Q: An asparagine just past the end of a helix sits at the centre of this site on the bacterial CRISPR-associated protein Csx16. The binder is an antibody Fv.

The target sequence is: MATYFVTRHGGALDWAARHNVMIDRALSHLRIEEIRPGDVVIGILPVHLAAEICAKPARYIQIAMDLPEERRGIELSADDMERHHARLVEYRVERAR

The starting design is: VH: QVQLVQSGAEVKKPGASVKVSCKASGYIYASDYINWVRQAPGQGLEWMGWIIPIKGLTNYAQKVQGRVTMTADTSTSTAYMDLRSLRSDDTAVYYCARLPLLSIFRDRYGEDVWGQGTTVTVSS VL: DIVMTQTPLSLSVTPGQPASISCKSSQSLLNLLGIIALYWYLQKPGQPPQLLIYEASNRASGVPDRFSGSGSGTDFTLKISRVEAEDVGIYYCMQSVVAPITFGQGTKVEIK

How do they meet?

A: That asparagine, target N20, hydrogen-bonds to heavy W50 and the backbone of light S96. All structures and outcomes here are computed, with nothing measured in a lab. Binder residues are labelled heavy or light, and all others are the target's. Numbering is sequential along each chain.

Q: The first step combines heavy D32->Y, L102->F and D107->G with light V97->P. Heavy D32 grazes M22, heavy L102 rests on V21, heavy D107 has no lasting contact, and light V97 brushes H19 and N20. Does this loosen the hold?

A: Yes, the predicted hold is reduced. No reliable pose emerges to explain why. The start remains the parent, meaning the best design so far, on which each step builds.

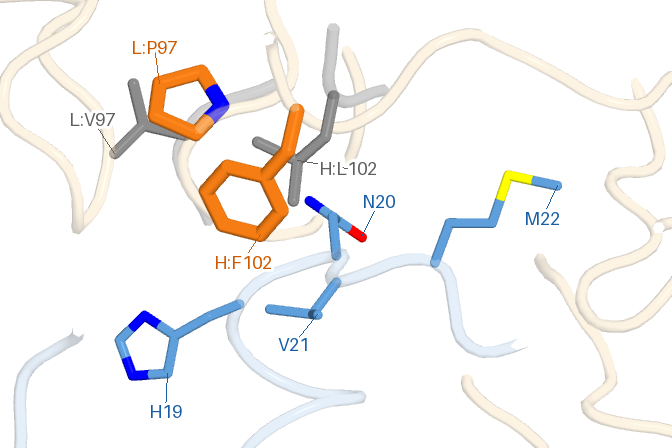
Heavy L102->F and light V97->P by target H19 to M22, with old side chains gray, new ones orange and target residues blue. The close-ups each come from a single predicted structure, whose polar contacts are dashed; the text follows the consensus of the predictions, so the two can differ.

Q: Heavy Y33 lies against N20 and M22 and hydrogen-bonds to the V21 backbone. Light L33 touches L88, and light V98 touches H19. What happens with heavy Y33->F plus light L33->Y, V97->P and V98->P?

A: Predicted binding gets weaker, and the pose is uncertain. Phenylalanine lacks the hydroxyl for that hydrogen bond, which may contribute.

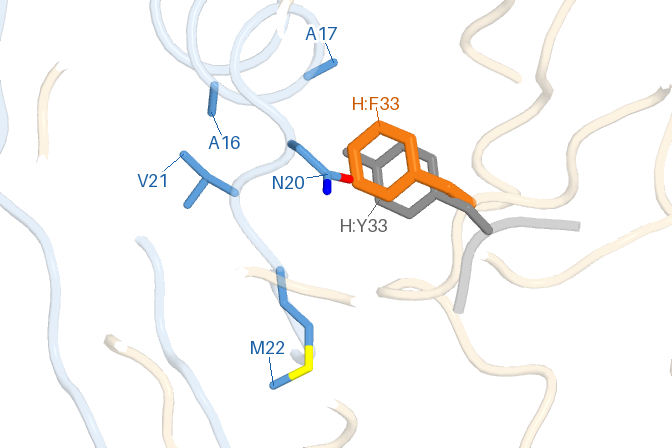
Heavy Y33->F near target N20, V21 and M22.

Q: Light L32 nestles against W15, H19 and L88. Does light L32->H, with heavy D32->F beside M22, improve complementarity?

A: No, modelled binding worsens. The new contacts are unclear, but a polar histidine may suit that largely hydrophobic patch less well than leucine.

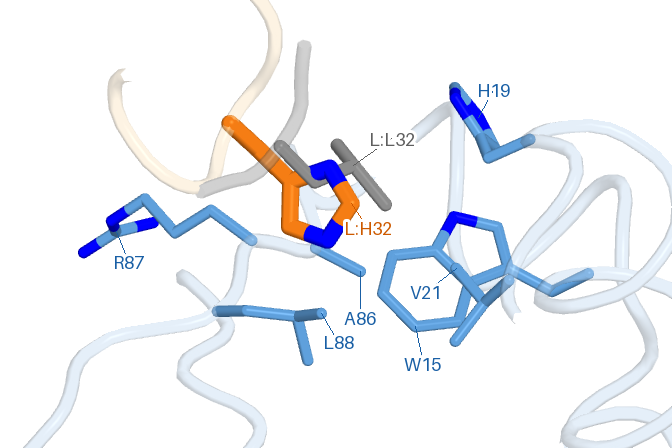
Light L32->H, laid onto the parent's pose, near target W15, H19 and L88.

Q: Heavy F105 covers M1, A2 and V40. Is it true that heavy F105->I with light V97->P leaves binding unaffected?

A: No, binding is expected to drop, and the model cannot place the antibody with confidence. Every variant with light P97 has lost ground, so proline may constrain that loop badly, though it never appears alone.

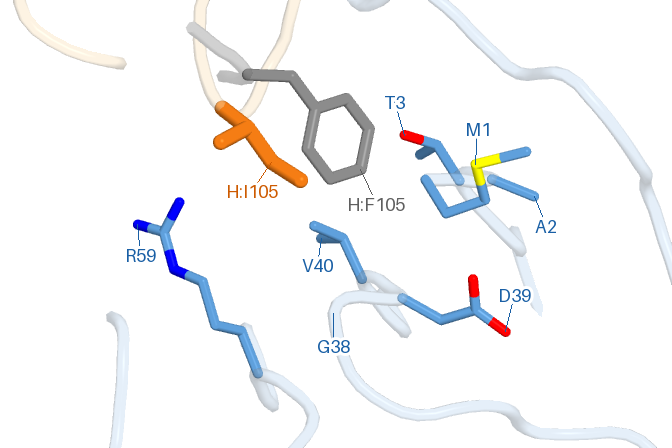
Heavy F105->I near target M1, A2 and V40.

Q: Heavy I104 touches V40 and bonds to R59 through its backbone, while light L33 leans on L88. Would swapping the parent for heavy I104->L with light L33->M improve our hit?

A: Yes, a predicted improvement, and this becomes the parent. Heavy L104 keeps both contacts and also reaches I42 and I61, while light M33 stays on L88. Leucine branches farther from the backbone than isoleucine, which may fit these hydrophobic strand residues better, although either replacement could contribute.

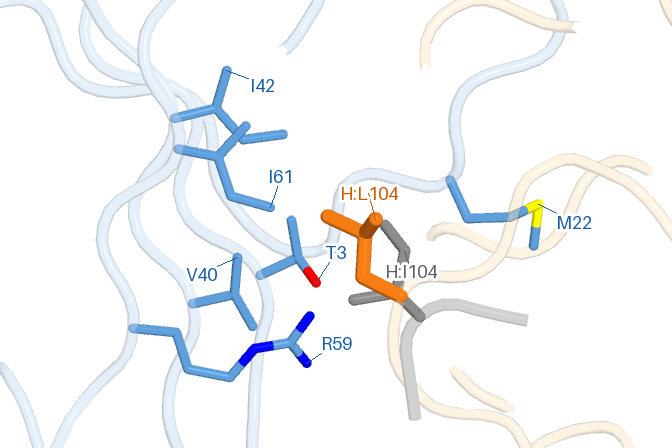
Heavy I104->L near target V40, I42, R59 and I61.

Q: In this parent, heavy L102 pairs its backbone with those of N20 and M22, heavy F105 spans M1, A2, T3, D39 and V40, and heavy Y109 has no stable contact. What's the verdict on heavy L102->D, L104->Y, F105->V and Y109->E?

A: Unfavourable, with weaker predicted binding. Heavy D102 touches M22 but loses the backbone pairing and V21, against which heavy Y33 now packs. Heavy Y104 keeps the R59 bond but leaves V40, I42 and I61 for V21 and L88. Heavy V105 retains only T3 and V40, and heavy E109 stays unengaged. The lost pairing and packing probably outweigh the gains.

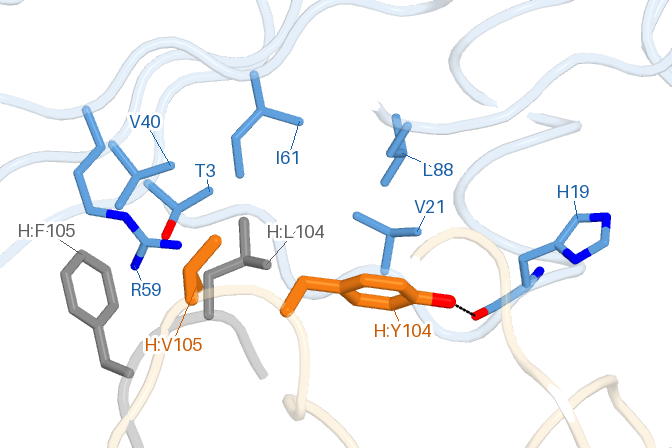
Heavy F105->V and L104->Y near target T3, V21, V40, R59 and L88.

Q: Heavy S31 hydrogen-bonds to D24, and heavy R108 has no steady partner. Light L32 and M33 both touch L88, the former also pairing with its backbone. Do heavy S31->K and R108->W with light L32->F and M33->S reduce the hold?

A: Yes, the predicted hold falls sharply, leaving no trustworthy pose. Phenylalanine may crowd the patch around L88, while serine offers it little hydrophobic surface.

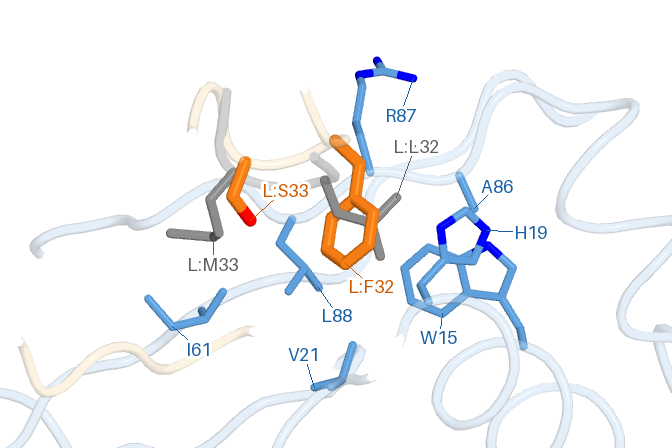
Light L32->F and M33->S near target W15, H19, I61 and L88.

Q: What happens if we go with heavy Y33->K, F105->M and D107->N plus light L32->Y? The old residues meet V21 and M22, the target's N-terminal patch, nothing steadily, and the W15 patch, respectively.

A: Computed binding gets much weaker. With the pose unresolved the cause is uncertain, but losing the heavy Y33 bond and adding a ring beside W15 are both plausible costs.

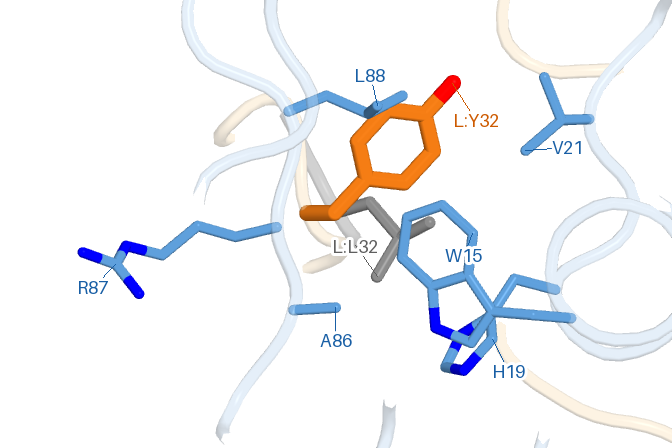
Light L32->Y, laid onto the parent's pose, near target W15, H19 and L88.

Q: Heavy L101 sits against N20 and M22, whereas heavy Y29 and Y109 make no consistent contact. Do heavy Y29->F, L101->M and Y109->W with light L32->F improve the fit?

A: No, predicted binding worsens greatly, and no clear arrangement emerges. Light F32 recurs here with different companions, which adds to the suspicion that a ring fits poorly there.

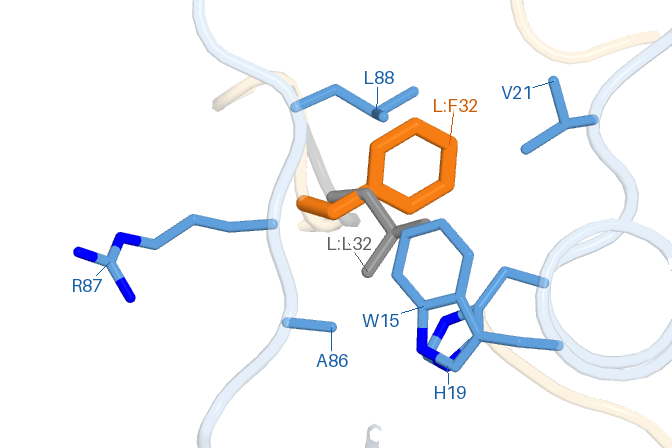
Light L32->F near target W15, H19 and L88.

Q: Heavy W50 rests on A17 as well as bonding to N20. Would heavy W50->I with light L32->N leave binding unaffected?

A: No, modelled binding drops steeply. There is no dependable pose to inspect, but isoleucine cannot supply tryptophan's side-chain hydrogen bond, and asparagine probably packs poorly against W15 and L88.

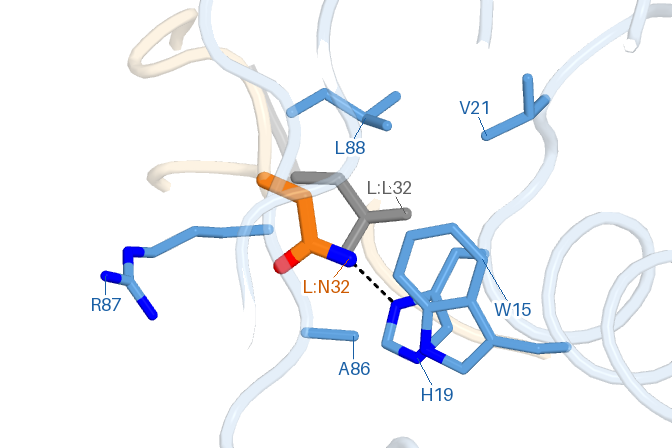
Light L32->N near target W15, H19 and L88.

Q: Light S96 bonds to N20 through its backbone, and light V97 skims R18, H19 and N20. Would light S96->D with V97->W improve on the parent?

A: No, it is a large predicted setback, with the placement in doubt. Added charge or bulk may disturb the loop's approach to N20.

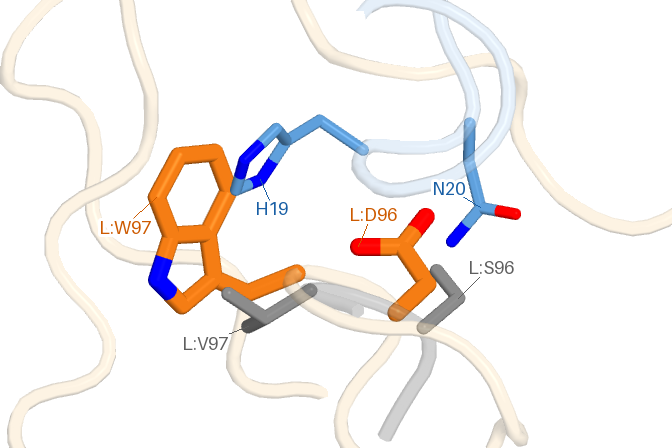
Light V97->W and S96->D near target H19 and N20.

Q: What's the verdict on heavy L102->Q, D107->T and R108->I with light L32->K? Only the leucines hold steady contacts, around V21 and L88.

A: Strongly unfavourable, with far weaker predicted binding and no settled pose. Putting polar side chains on both hydrophobic spots is a likely cause.

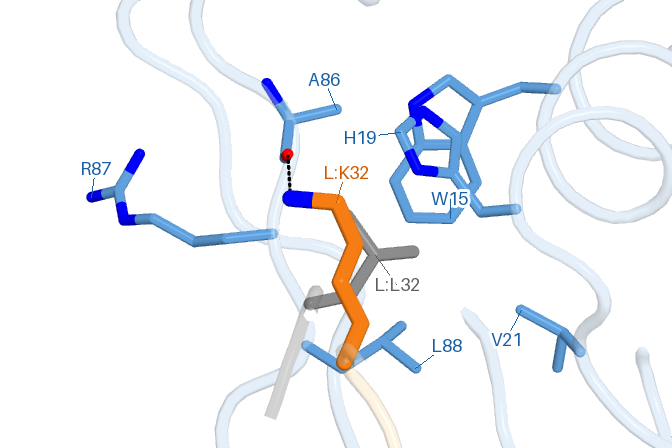
Light L32->K near target W15, H19, V21 and L88.

Q: Take heavy S31->G, I54->L and F105->I with light V97->A. Heavy S31 bonds to D24, heavy I54 has no regular contact, heavy F105 covers the N-terminal patch, and light V97 skims the helix end. Is the hold reduced?

A: No, the predicted hold becomes much firmer, and this is the new parent. Heavy G31 bonds to D24 through its backbone, heavy L54 stays unengaged, heavy I105 touches M1, A2 and V40, and light A97 grazes H19 and N20. These contacts don't explain so large a gain. Heavy F105->I also appears in the weaker variant with light V97->P, so the accompanying residues matter.

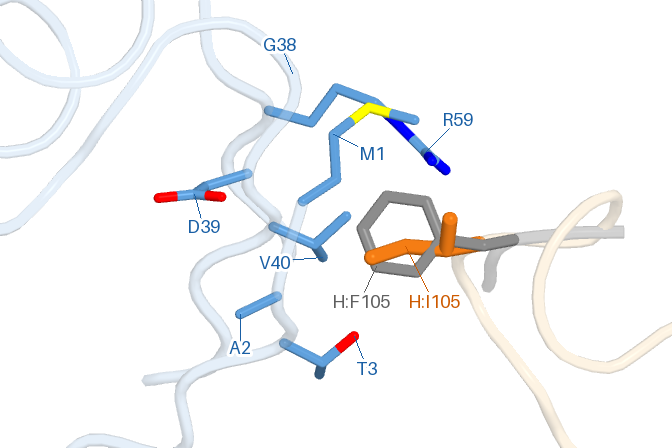
Heavy F105->I near target M1, A2, T3 and V40.

Q: Heavy L102 still rests on V21 and pairs with the N20 and M22 backbones, while heavy D107 remains free. What happens with heavy L102->F and D107->E?

A: Predicted binding gets far weaker. Heavy F102 keeps V21 and the M22 bond and reaches L88, but loses the N20 bond. Heavy E107 meets M1 and heavy S103 gains M22, yet heavy L104 and light M33 both lose I61. The larger ring may push its neighbours out of place.

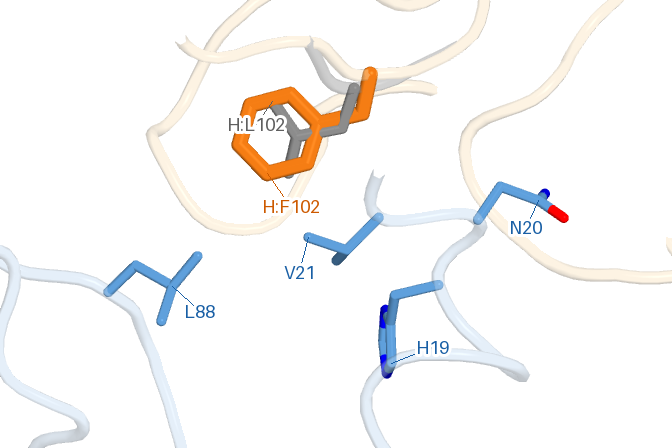
Heavy L102->F near target N20, V21 and L88.

Q: Light V98 lies against H19. Does light V98->P, with heavy D107->E at that free position, improve complementarity?

A: Yes, computed binding improves, and both replacements are kept. Light P98 brushes R18, H19 and N20, and heavy E107 just reaches M1. Such faint contacts explain little, though proline may steady the loop. Since heavy E107 is tolerated here, heavy F102 is the likelier cause of the previous loss.

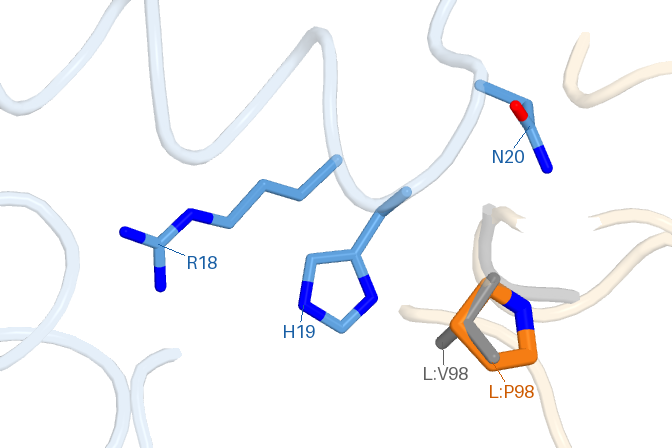
Light V98->P near target R18, H19 and N20.

Q: Which design is best overall?

A: This one, which is predicted to bind far better than the start and has a confidently modelled interface. It carries heavy S31->G, I54->L, I104->L, F105->I and D107->E, with light L33->M, V97->A and V98->P.

Its sequence is: VH: QVQLVQSGAEVKKPGASVKVSCKASGYIYAGDYINWVRQAPGQGLEWMGWIIPLKGLTNYAQKVQGRVTMTADTSTSTAYMDLRSLRSDDTAVYYCARLPLLSLIRERYGEDVWGQGTTVTVSS VL: DIVMTQTPLSLSVTPGQPASISCKSSQSLLNLMGIIALYWYLQKPGQPPQLLIYEASNRASGVPDRFSGSGSGTDFTLKISRVEAEDVGIYYCMQSAPAPITFGQGTKVEIK

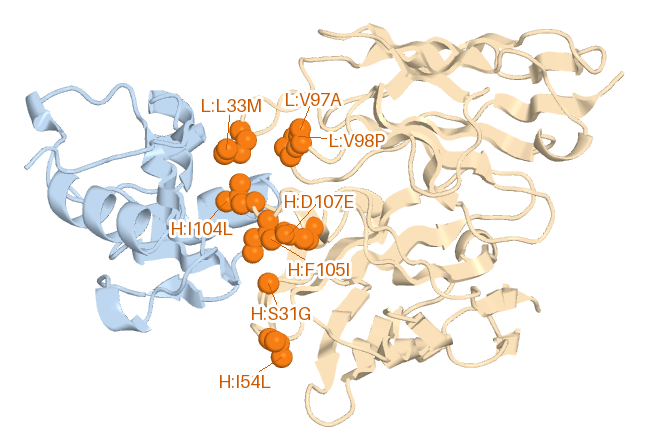
The final complex, with the target pale blue, the binder pale orange and side chains that differ from the start as orange spheres.

Q: What does this target want from a binder?

A: The predictions favour hydrogen bonds along the loop from N20 to D24. Heavy L102 pairs with the N20 and M22 backbones, heavy Y33 bonds to the V21 backbone, and heavy W50 and light S96 hold N20. D24 takes backbone bonds from heavy A30 and G31 and a salt bridge from heavy R108.

Around that loop, they favour non-aromatic hydrophobic side chains: heavy L104 on V40, I42 and I61, heavy I105 on M1 and A2, light L32 on W15, H19 and L88, and light M33 on I61 and L88.

They argue against rings or polar groups in place of light L32 or heavy L102, against removing the hydrogen-bonding groups of heavy Y33 or W50, and against proline or tryptophan at light position 97, where the best design has a small alanine. Every step combines replacements, so each single-position preference remains an inference.